Mutating a minibinder against L-dopachrome isomerase

The target was L-dopachrome isomerase from Pleocyemata.

Target sequence: MPCLEIATNIPKERITPEVVADLSKLFSTTMRKPEQYCMVRVIPGQLMTFGGSFNPCAVATVMSIGNLGVQENKAHAQKIFEFTEKTLGIPNDRMYIIFTDKPASEIGYKSTTFHEILGLK

Starting binder sequence: SAKTERRPKKVREDSKEDIEEMKDEEAKKKVKEFVEEIVELYKKGEEDPEKDKKAFKKIAELEEFHKEKLGDKKLALLILRVIQAIHRALGVV

A model of the two together, with the target as the first chain:
């Protein structure tokens, strides 16, 4: 279920299928969830600023059913920032990561919600 | 660690009654083995991501075992409940 979305002004040409595939594997390891349930979406070439500057920047959202605690999020952020800096050239002080914890009842899959899929009452 | 131990203990607690209700003794034994193996692999996965991958593979194998038993409605329901307990306790969905 977990989703990682990254919107960035990095050009589309720099974000290859290989980059997205590598990010997907990192995200699965980071969240400790099977990659089959992970979604990764990168939105390149966006008109955006950070601190009034058009230099490389991004905003990311990590949405998950659980696995988003105070200490867990620090570890998640470190791994994601490391990837985006090394692979995309986005400095870690020019990116925000938003962590969004969702109840199972608010995520649809297989024509139902994870509330039903997980056997919750 | 304490975090890893708590999650495995919750799997055992949440699945215990459903496992004991299985009348097919061979299936019961296999499901118990699946649970213990998944739990031990996931505990080790906190420090070794390759153990997480093995745990996830074992969960998939238990899901296949469930499909093999769909002809026995009561057993299939109990196996499904065990799978659901694993998913909830380990946060793997």
């Amino acid at each position: 279920m977990p989703c990682l979305e990254i919107a960035t002004n990095i050009p589309k040409e720099r974000i290859t299928p290989e980059v997205v595939a590598d990010l997907s594997k990192l995200f699965s390891t980071t969240m400790r969830k099977p990659e089959q349930y992970c979604m990764v979406r990168v939105i390149p070439g966006q008109l955006m600023t950070f601190g009034g500057s058009f230099n490389p920047c991004a905003v990311a959202t990590v949405m998950s059913i659980g696995n988003l605690g105070v200490q867990e999020n620090k570890a998640h952020a470190q791994k994601i920032f490391e990837f985006t800096e090394k692979t995309l050239g986005i400095p870690n002080d020019r990116m925000y990561i938003i962590f969004t914890d969702k109840p199972a009842s608010e995520i649809g899959y297989k024509s139902t919600t994870f509330h039903e899929i997980l056997g919750l009452k | 660690s304490a975090k890893t131990e708590r999650r495995p203990k919750k799997v055992r607690e949440d699945s215990k009654e459903d496992i004991e209700e299985m009348k097919d003794e061979e299936a019961k034994k296999k499901v118990k083995e699946f649970v213990e193996e998944i739990v031990e692999l996931y505990k080790k996965g906190e420090e070794d991501p390759e153990k997480d991958k093995k745990a996830f593979k074992k969960i998939a194998e238990l899901e296949e075992f469930h499909k093999e038993k769909l002809g026995d409605k009561k057993l299939a329901l109990l196996i499904l409940r065990v799978i659901q307990a694993i998913h909830r306790a380990l946060g793997v969905v």

Every structure and every effect on binding here was a computational call on a modelled interface, and none was measured.

The first design put G45W into helix 2 of the binder, and predicted binding was reduced. Glycine had only grazed the target's R32, and tryptophan found no lasting contact. The binder shifted on the target, its Y42 lost both a backbone hydrogen bond and packing with R32, and its G91 lost a backbone hydrogen bond to the target's N67. The bulky ring may have been hard to accommodate in the original arrangement.

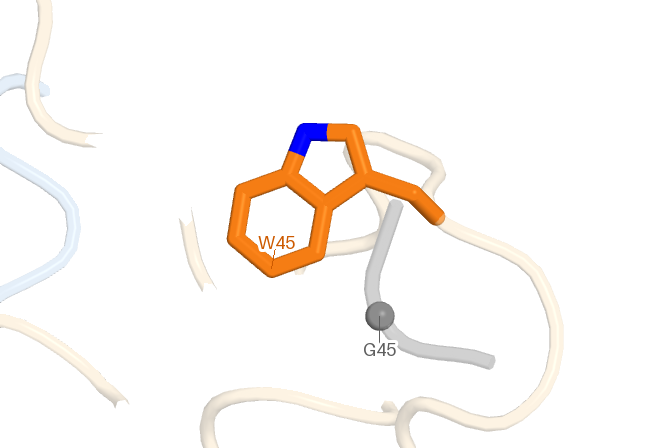
G45W, with the old binder laid onto the new pose and no target residue near enough to draw; close-ups show the old side chain in gray, the new one in orange and target residues in blue. Throughout, dashed lines are the polar contacts of just the one model drawn; the text counts only contacts that most of the models share.

Next came F56S+E63A+V93N, which was expected to hurt binding badly. In binder helix 3, F56 had packed against the target's R32, K33 and P34, while E63 only brushed its Y37. At the binder's tail, V93 had rested against the target's Y37, F114 and L118 and made a backbone hydrogen bond to K33. The mutant could not be placed on the target with confidence. Making both hydrophobic side chains polar was a plausible cause, though the three mutations could not be separated.

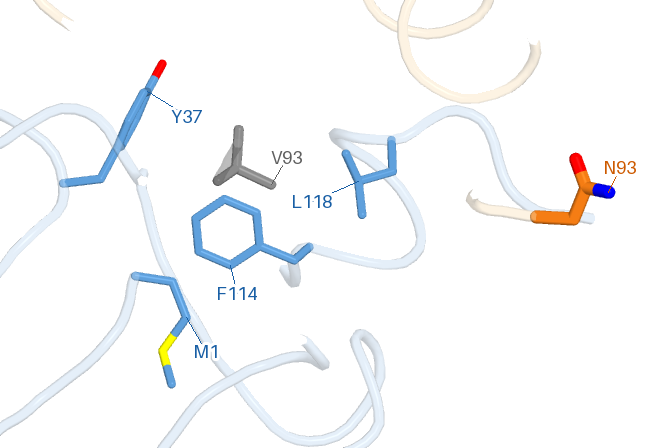
V93N, with the variant laid onto the earlier design's pose beside target residues M1, Y37, F114 and L118.

With Y42E, in binder helix 2, predicted binding fell. Tyrosine had packed against the target's R32 and made a backbone hydrogen bond to it, and glutamate replaced these with a salt bridge. The binder's R6 also moved against R32, adding packing and a hydrogen bond to its backbone but bringing like charges together. Farther away, binder R88 came off the target's L120, and binder G91 lost its bond to the target's N67. The salt bridge apparently did not make up for these changes.

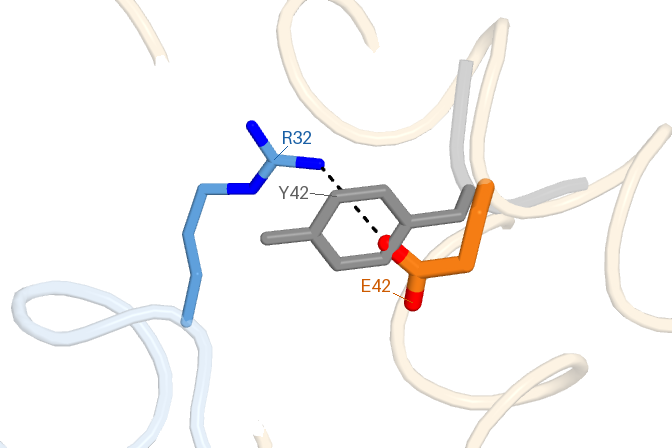
Y42E beside the target's R32.

G91N, in the loop at the binder's C-terminus, improved predicted binding. Glycine had offered only a backbone hydrogen bond to the target's N67. Asparagine kept it, packed against N67, and added hydrogen bonds to that residue and to the backbone of the target's I65. A short amide can both donate and accept hydrogen bonds, which probably suited the polar groups of this target loop. The mutant became the working design.

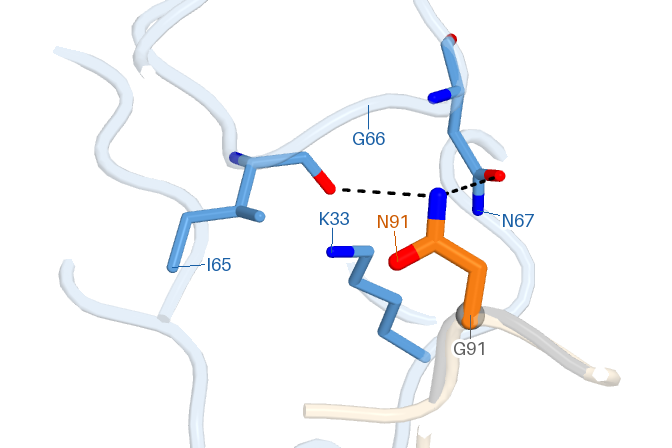
G91N with target residues K33, I65, G66 and N67.

P49S, in binder helix 3, was expected to hurt. Proline had packed against the target's T29, whereas serine scarcely reached it. The loss of that small nonpolar contact was a likely explanation, although proline's rigidity may also have helped shape the helix. The working design kept P49.

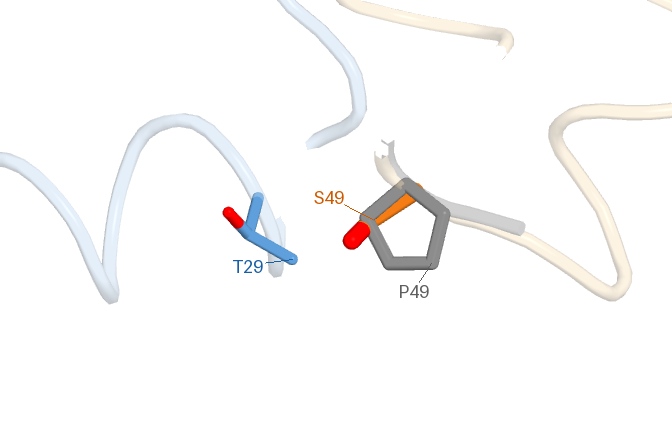
P49S next to the target's T29.

Predicted binding also dropped with R7D+Q84R+V93I. In the working design, R7 of binder helix 1 had hydrogen-bonded to the target's N67 and formed a salt bridge with its E72. Aspartate, shorter and opposite in charge, held no steady contact. The binder's R6 paired with E72 instead, but also came near the target's positively charged R32.

In binder helix 4, Q84 had bonded to the backbone of the target's I117 and packed against L118. Arginine kept those contacts and reached the target's E116 backbone and G119 as well, while isoleucine at binder position 93 made the same contacts as valine. Losing R7 was thus the most visible cost, but it was not tested alone.

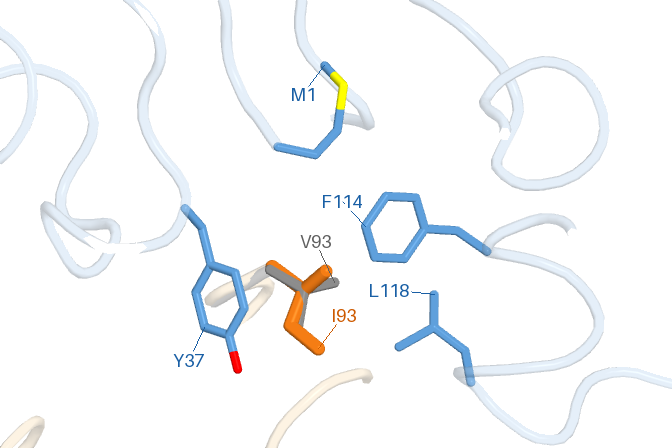
V93I among target residues M1, Y37, F114 and L118.

For D52Q, in binder helix 3, the prediction was a large loss of binding. Aspartate had formed a salt bridge with the target's R32. Glutamine still hydrogen-bonded to R32, packed against it and bonded to the backbone of the target's T29, but it carried no charge. This single mutation suggested that a negative charge here was worth more than the neutral contacts that replaced it.

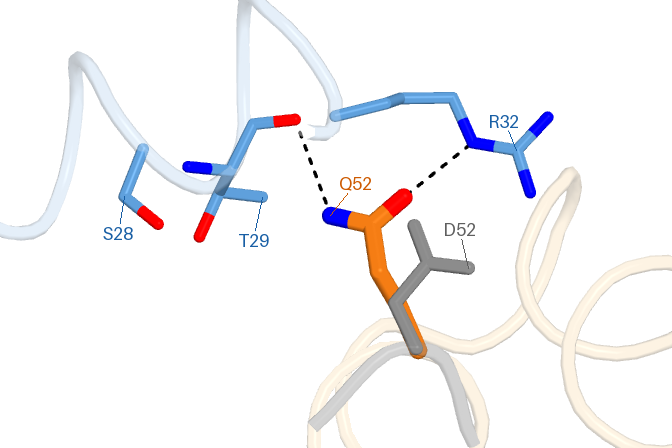
D52Q with target residues S28, T29 and R32.

Y42F+G45Y+F56K sharply reduced predicted binding. No reliable bound arrangement emerged, so there were no new contacts to compare. All three binder positions had touched the target's R32, though G45 only lightly. The design removed the hydroxyl of Y42, put a large ring at position 45 again, and swapped the aromatic F56 for a positive charge near the target's R32 and K33. Crowding and repulsion were both plausible, and no one mutation could be blamed.

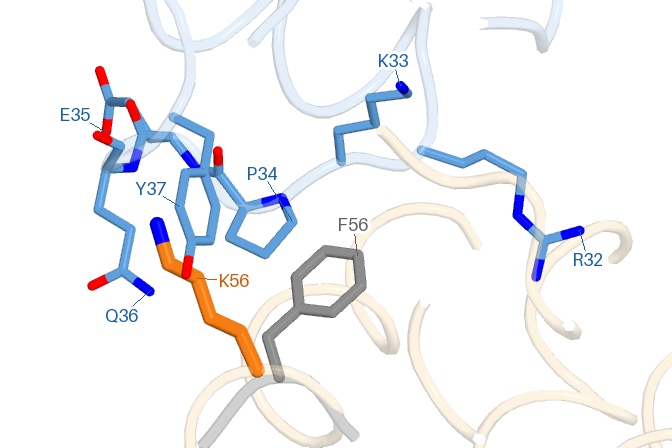
F56K, with the variant laid onto the earlier design's pose beside target residues R32, K33, P34, E35, Q36 and Y37.

D14E+S15T+H87K was expected to help. Positions 14 and 15, in binder helix 1, had no steady contact with the target before or after. In helix 4, H87 had packed against the target's L118, and lysine traded that for a hydrogen bond to the target's Y37, whose hydroxyl is a reasonable partner for an amine on a long, flexible chain. That was the visible change at the interface, but the helix 1 mutations could have contributed indirectly. All three joined G91N in the working design.

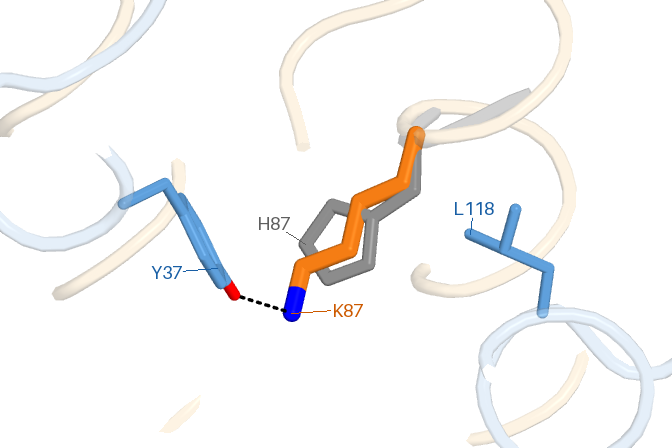
H87K with the target's Y37 and L118.

G45N+E46G+Q84M lowered predicted binding. In binder helix 2, asparagine at 45 only skimmed the target's R32, as glycine had. E46 had formed a salt bridge with R32 in the working design, and glycine left just a faint touch, although binder Y42 gained a hydrogen bond to the R32 backbone. In helix 4, methionine at 84 packed against the target's L118 and G119 but gave up glutamine's hydrogen bond to the I117 backbone. Either polar loss could have mattered, as could glycine's tendency to weaken a helix.

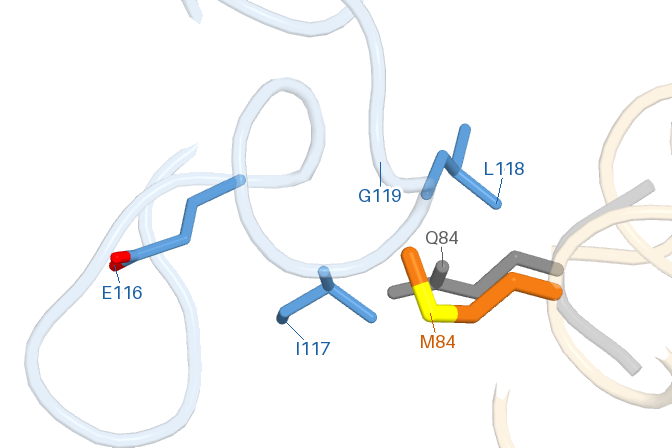
Q84M with target residues E116, I117, L118 and G119.

A steep fall in predicted binding followed Y42A+R88Y+N91G. Alanine at binder position 42 kept the backbone hydrogen bond to the target's R32 but lost the packing. In helix 4, R88 had bonded to the backbone of the target's L118 and lain against L118 and L120, while tyrosine retained only the L120 contact. Returning position 91 to glycine exchanged the contacts with the target's I65 and N67 for a backbone hydrogen bond to its K33.

Binder helix 1 changed partners too: R7 let go of the target's N67, T4 made a backbone-to-backbone bond with it, and R6 pressed against the like-charged target R32. The damage was probably shared among several sites.

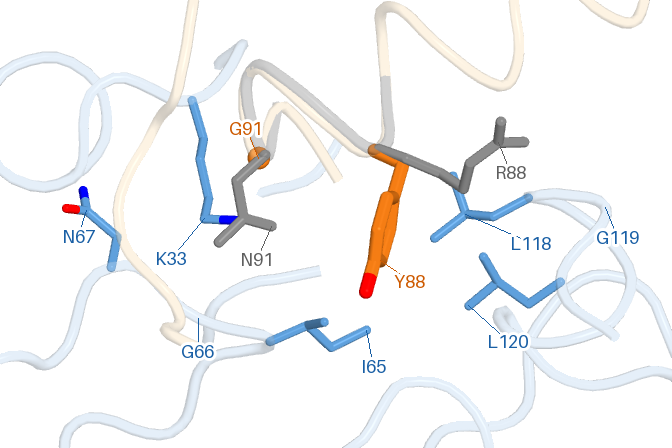
N91G and R88Y with target residues K33, I65, G66, N67, L118, G119 and L120.

On its own, F56I was expected to hurt a great deal. The binder's phenylalanine had spanned the target's R32, K33 and P34, but isoleucine reached only P34. Hydrophobic character alone was evidently not enough. A flat ring was probably better at covering the proline together with the nonpolar stretches of arginine and lysine.

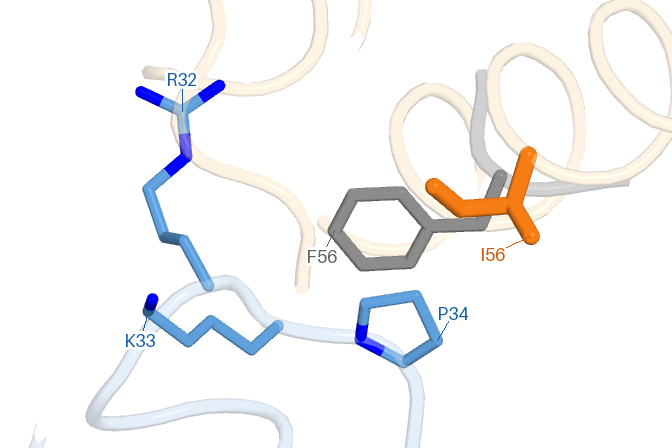
F56I against the target's R32, K33 and P34.

K3E+D52I+F56R left predicted binding much weaker. The complex was too uncertain for its contacts to be read. K3, in binder helix 1, had had no steady partner, but the other mutations removed D52's salt bridge to the target's R32 and put a positive charge where F56 had covered R32, K33 and P34. The result fitted the single mutations at 52 and 56 without showing how much each contributed.

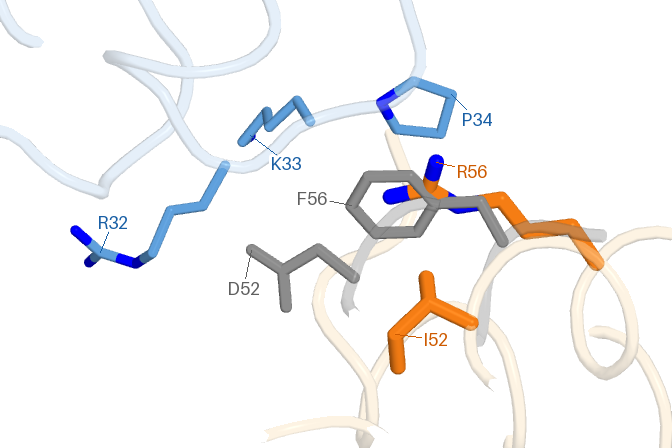
F56R and D52I with target residues R32, K33 and P34.

F56W greatly reduced predicted binding as well. Tryptophan packed against the same target residues as phenylalanine, R32, K33 and P34, so its own contacts did not explain the result. Elsewhere, binder Y42 lost its packing and backbone bond with R32, and binder R7 lost the target's N67. The binder's N91 gained a backbone bond to K33 and its V92 gained packing on P34. The larger ring may have nudged the binder out of its better fit.

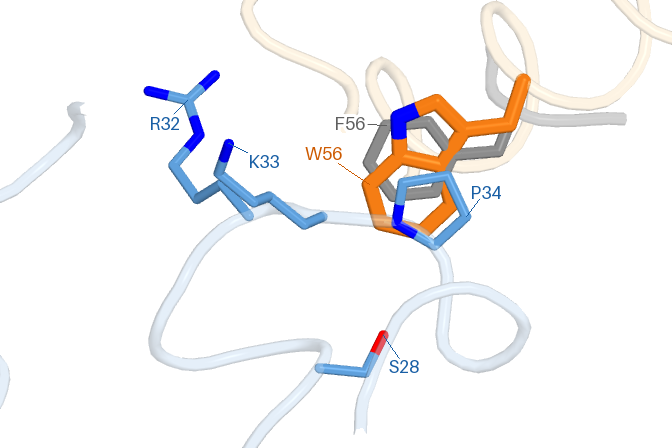
F56W with target residues S28, R32, K33 and P34.

Lengthening the amide in the binder's tail with N91Q was expected to hurt. Glutamine kept the backbone hydrogen bond to the target's N67, added one to K33, bonded to the N67 backbone and packed against G66. Binder R7 also regained a salt bridge with the target's E72. However, asparagine's bond to the target's I65 backbone was gone, along with its side-chain bond and packing on N67. The shorter amide seemed to match this loop's geometry better.

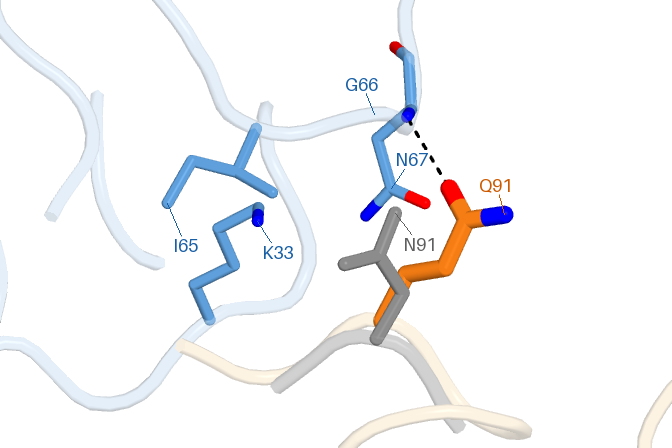
N91Q with target residues K33, I65, G66 and N67.

D18L left predicted binding essentially unchanged. Neither aspartate nor leucine at this position in binder helix 1 held a contact with the target, which probably explained why such a large change in chemistry mattered so little. It was not carried forward.

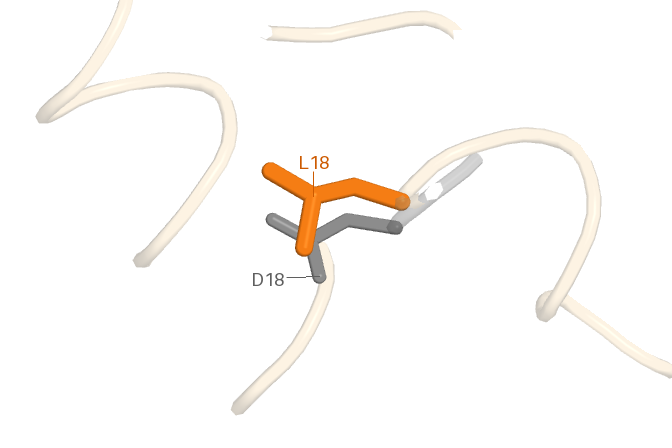
D18L, with no target residue close enough to be drawn.

The best design overall was D14E+S15T+H87K+G91N. Its predicted binding was much better than that of the starting binder, and its interface was modelled with confidence.

Final binder sequence: SAKTERRPKKVREETKEDIEEMKDEEAKKKVKEFVEEIVELYKKGEEDPEKDKKAFKKIAELEEFHKEKLGDKKLALLILRVIQAIKRALNVV

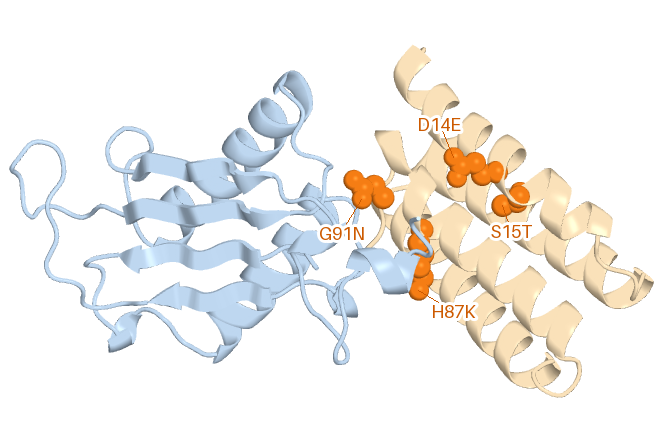
The whole final complex, with the target in pale blue, the binder in pale orange and the side chains that differ from the start as orange spheres.

Around the target's R32, K33 and P34, the predictions favored phenylalanine at binder position 56 and negatively charged aspartate at 52, with Y42 packing against R32 and P49 against the target's T29. Single mutations supported each of these. The salt bridge from binder E46 to R32 also looked worth keeping, though it was changed only in combination. At the target's I65 to N67 loop, the predictions preferred asparagine at binder position 91 over both glycine and glutamine.

Along the target's Y37, F114 and I117 to L120, the best model used hydrogen-bonding side chains at binder positions 84, 87 and 88 (glutamine, lysine and arginine) and a hydrophobic valine at 93, whose backbone bonded to the target's M1 and K33. Binder R7 added a hydrogen bond to the target's N67. These choices were less certain because none was tested alone. The predictions argued against neutralizing binder D52, replacing F56 with a smaller, larger or positively charged side chain, putting a bulky ring at position 45, or trading Y42's packing for another salt bridge.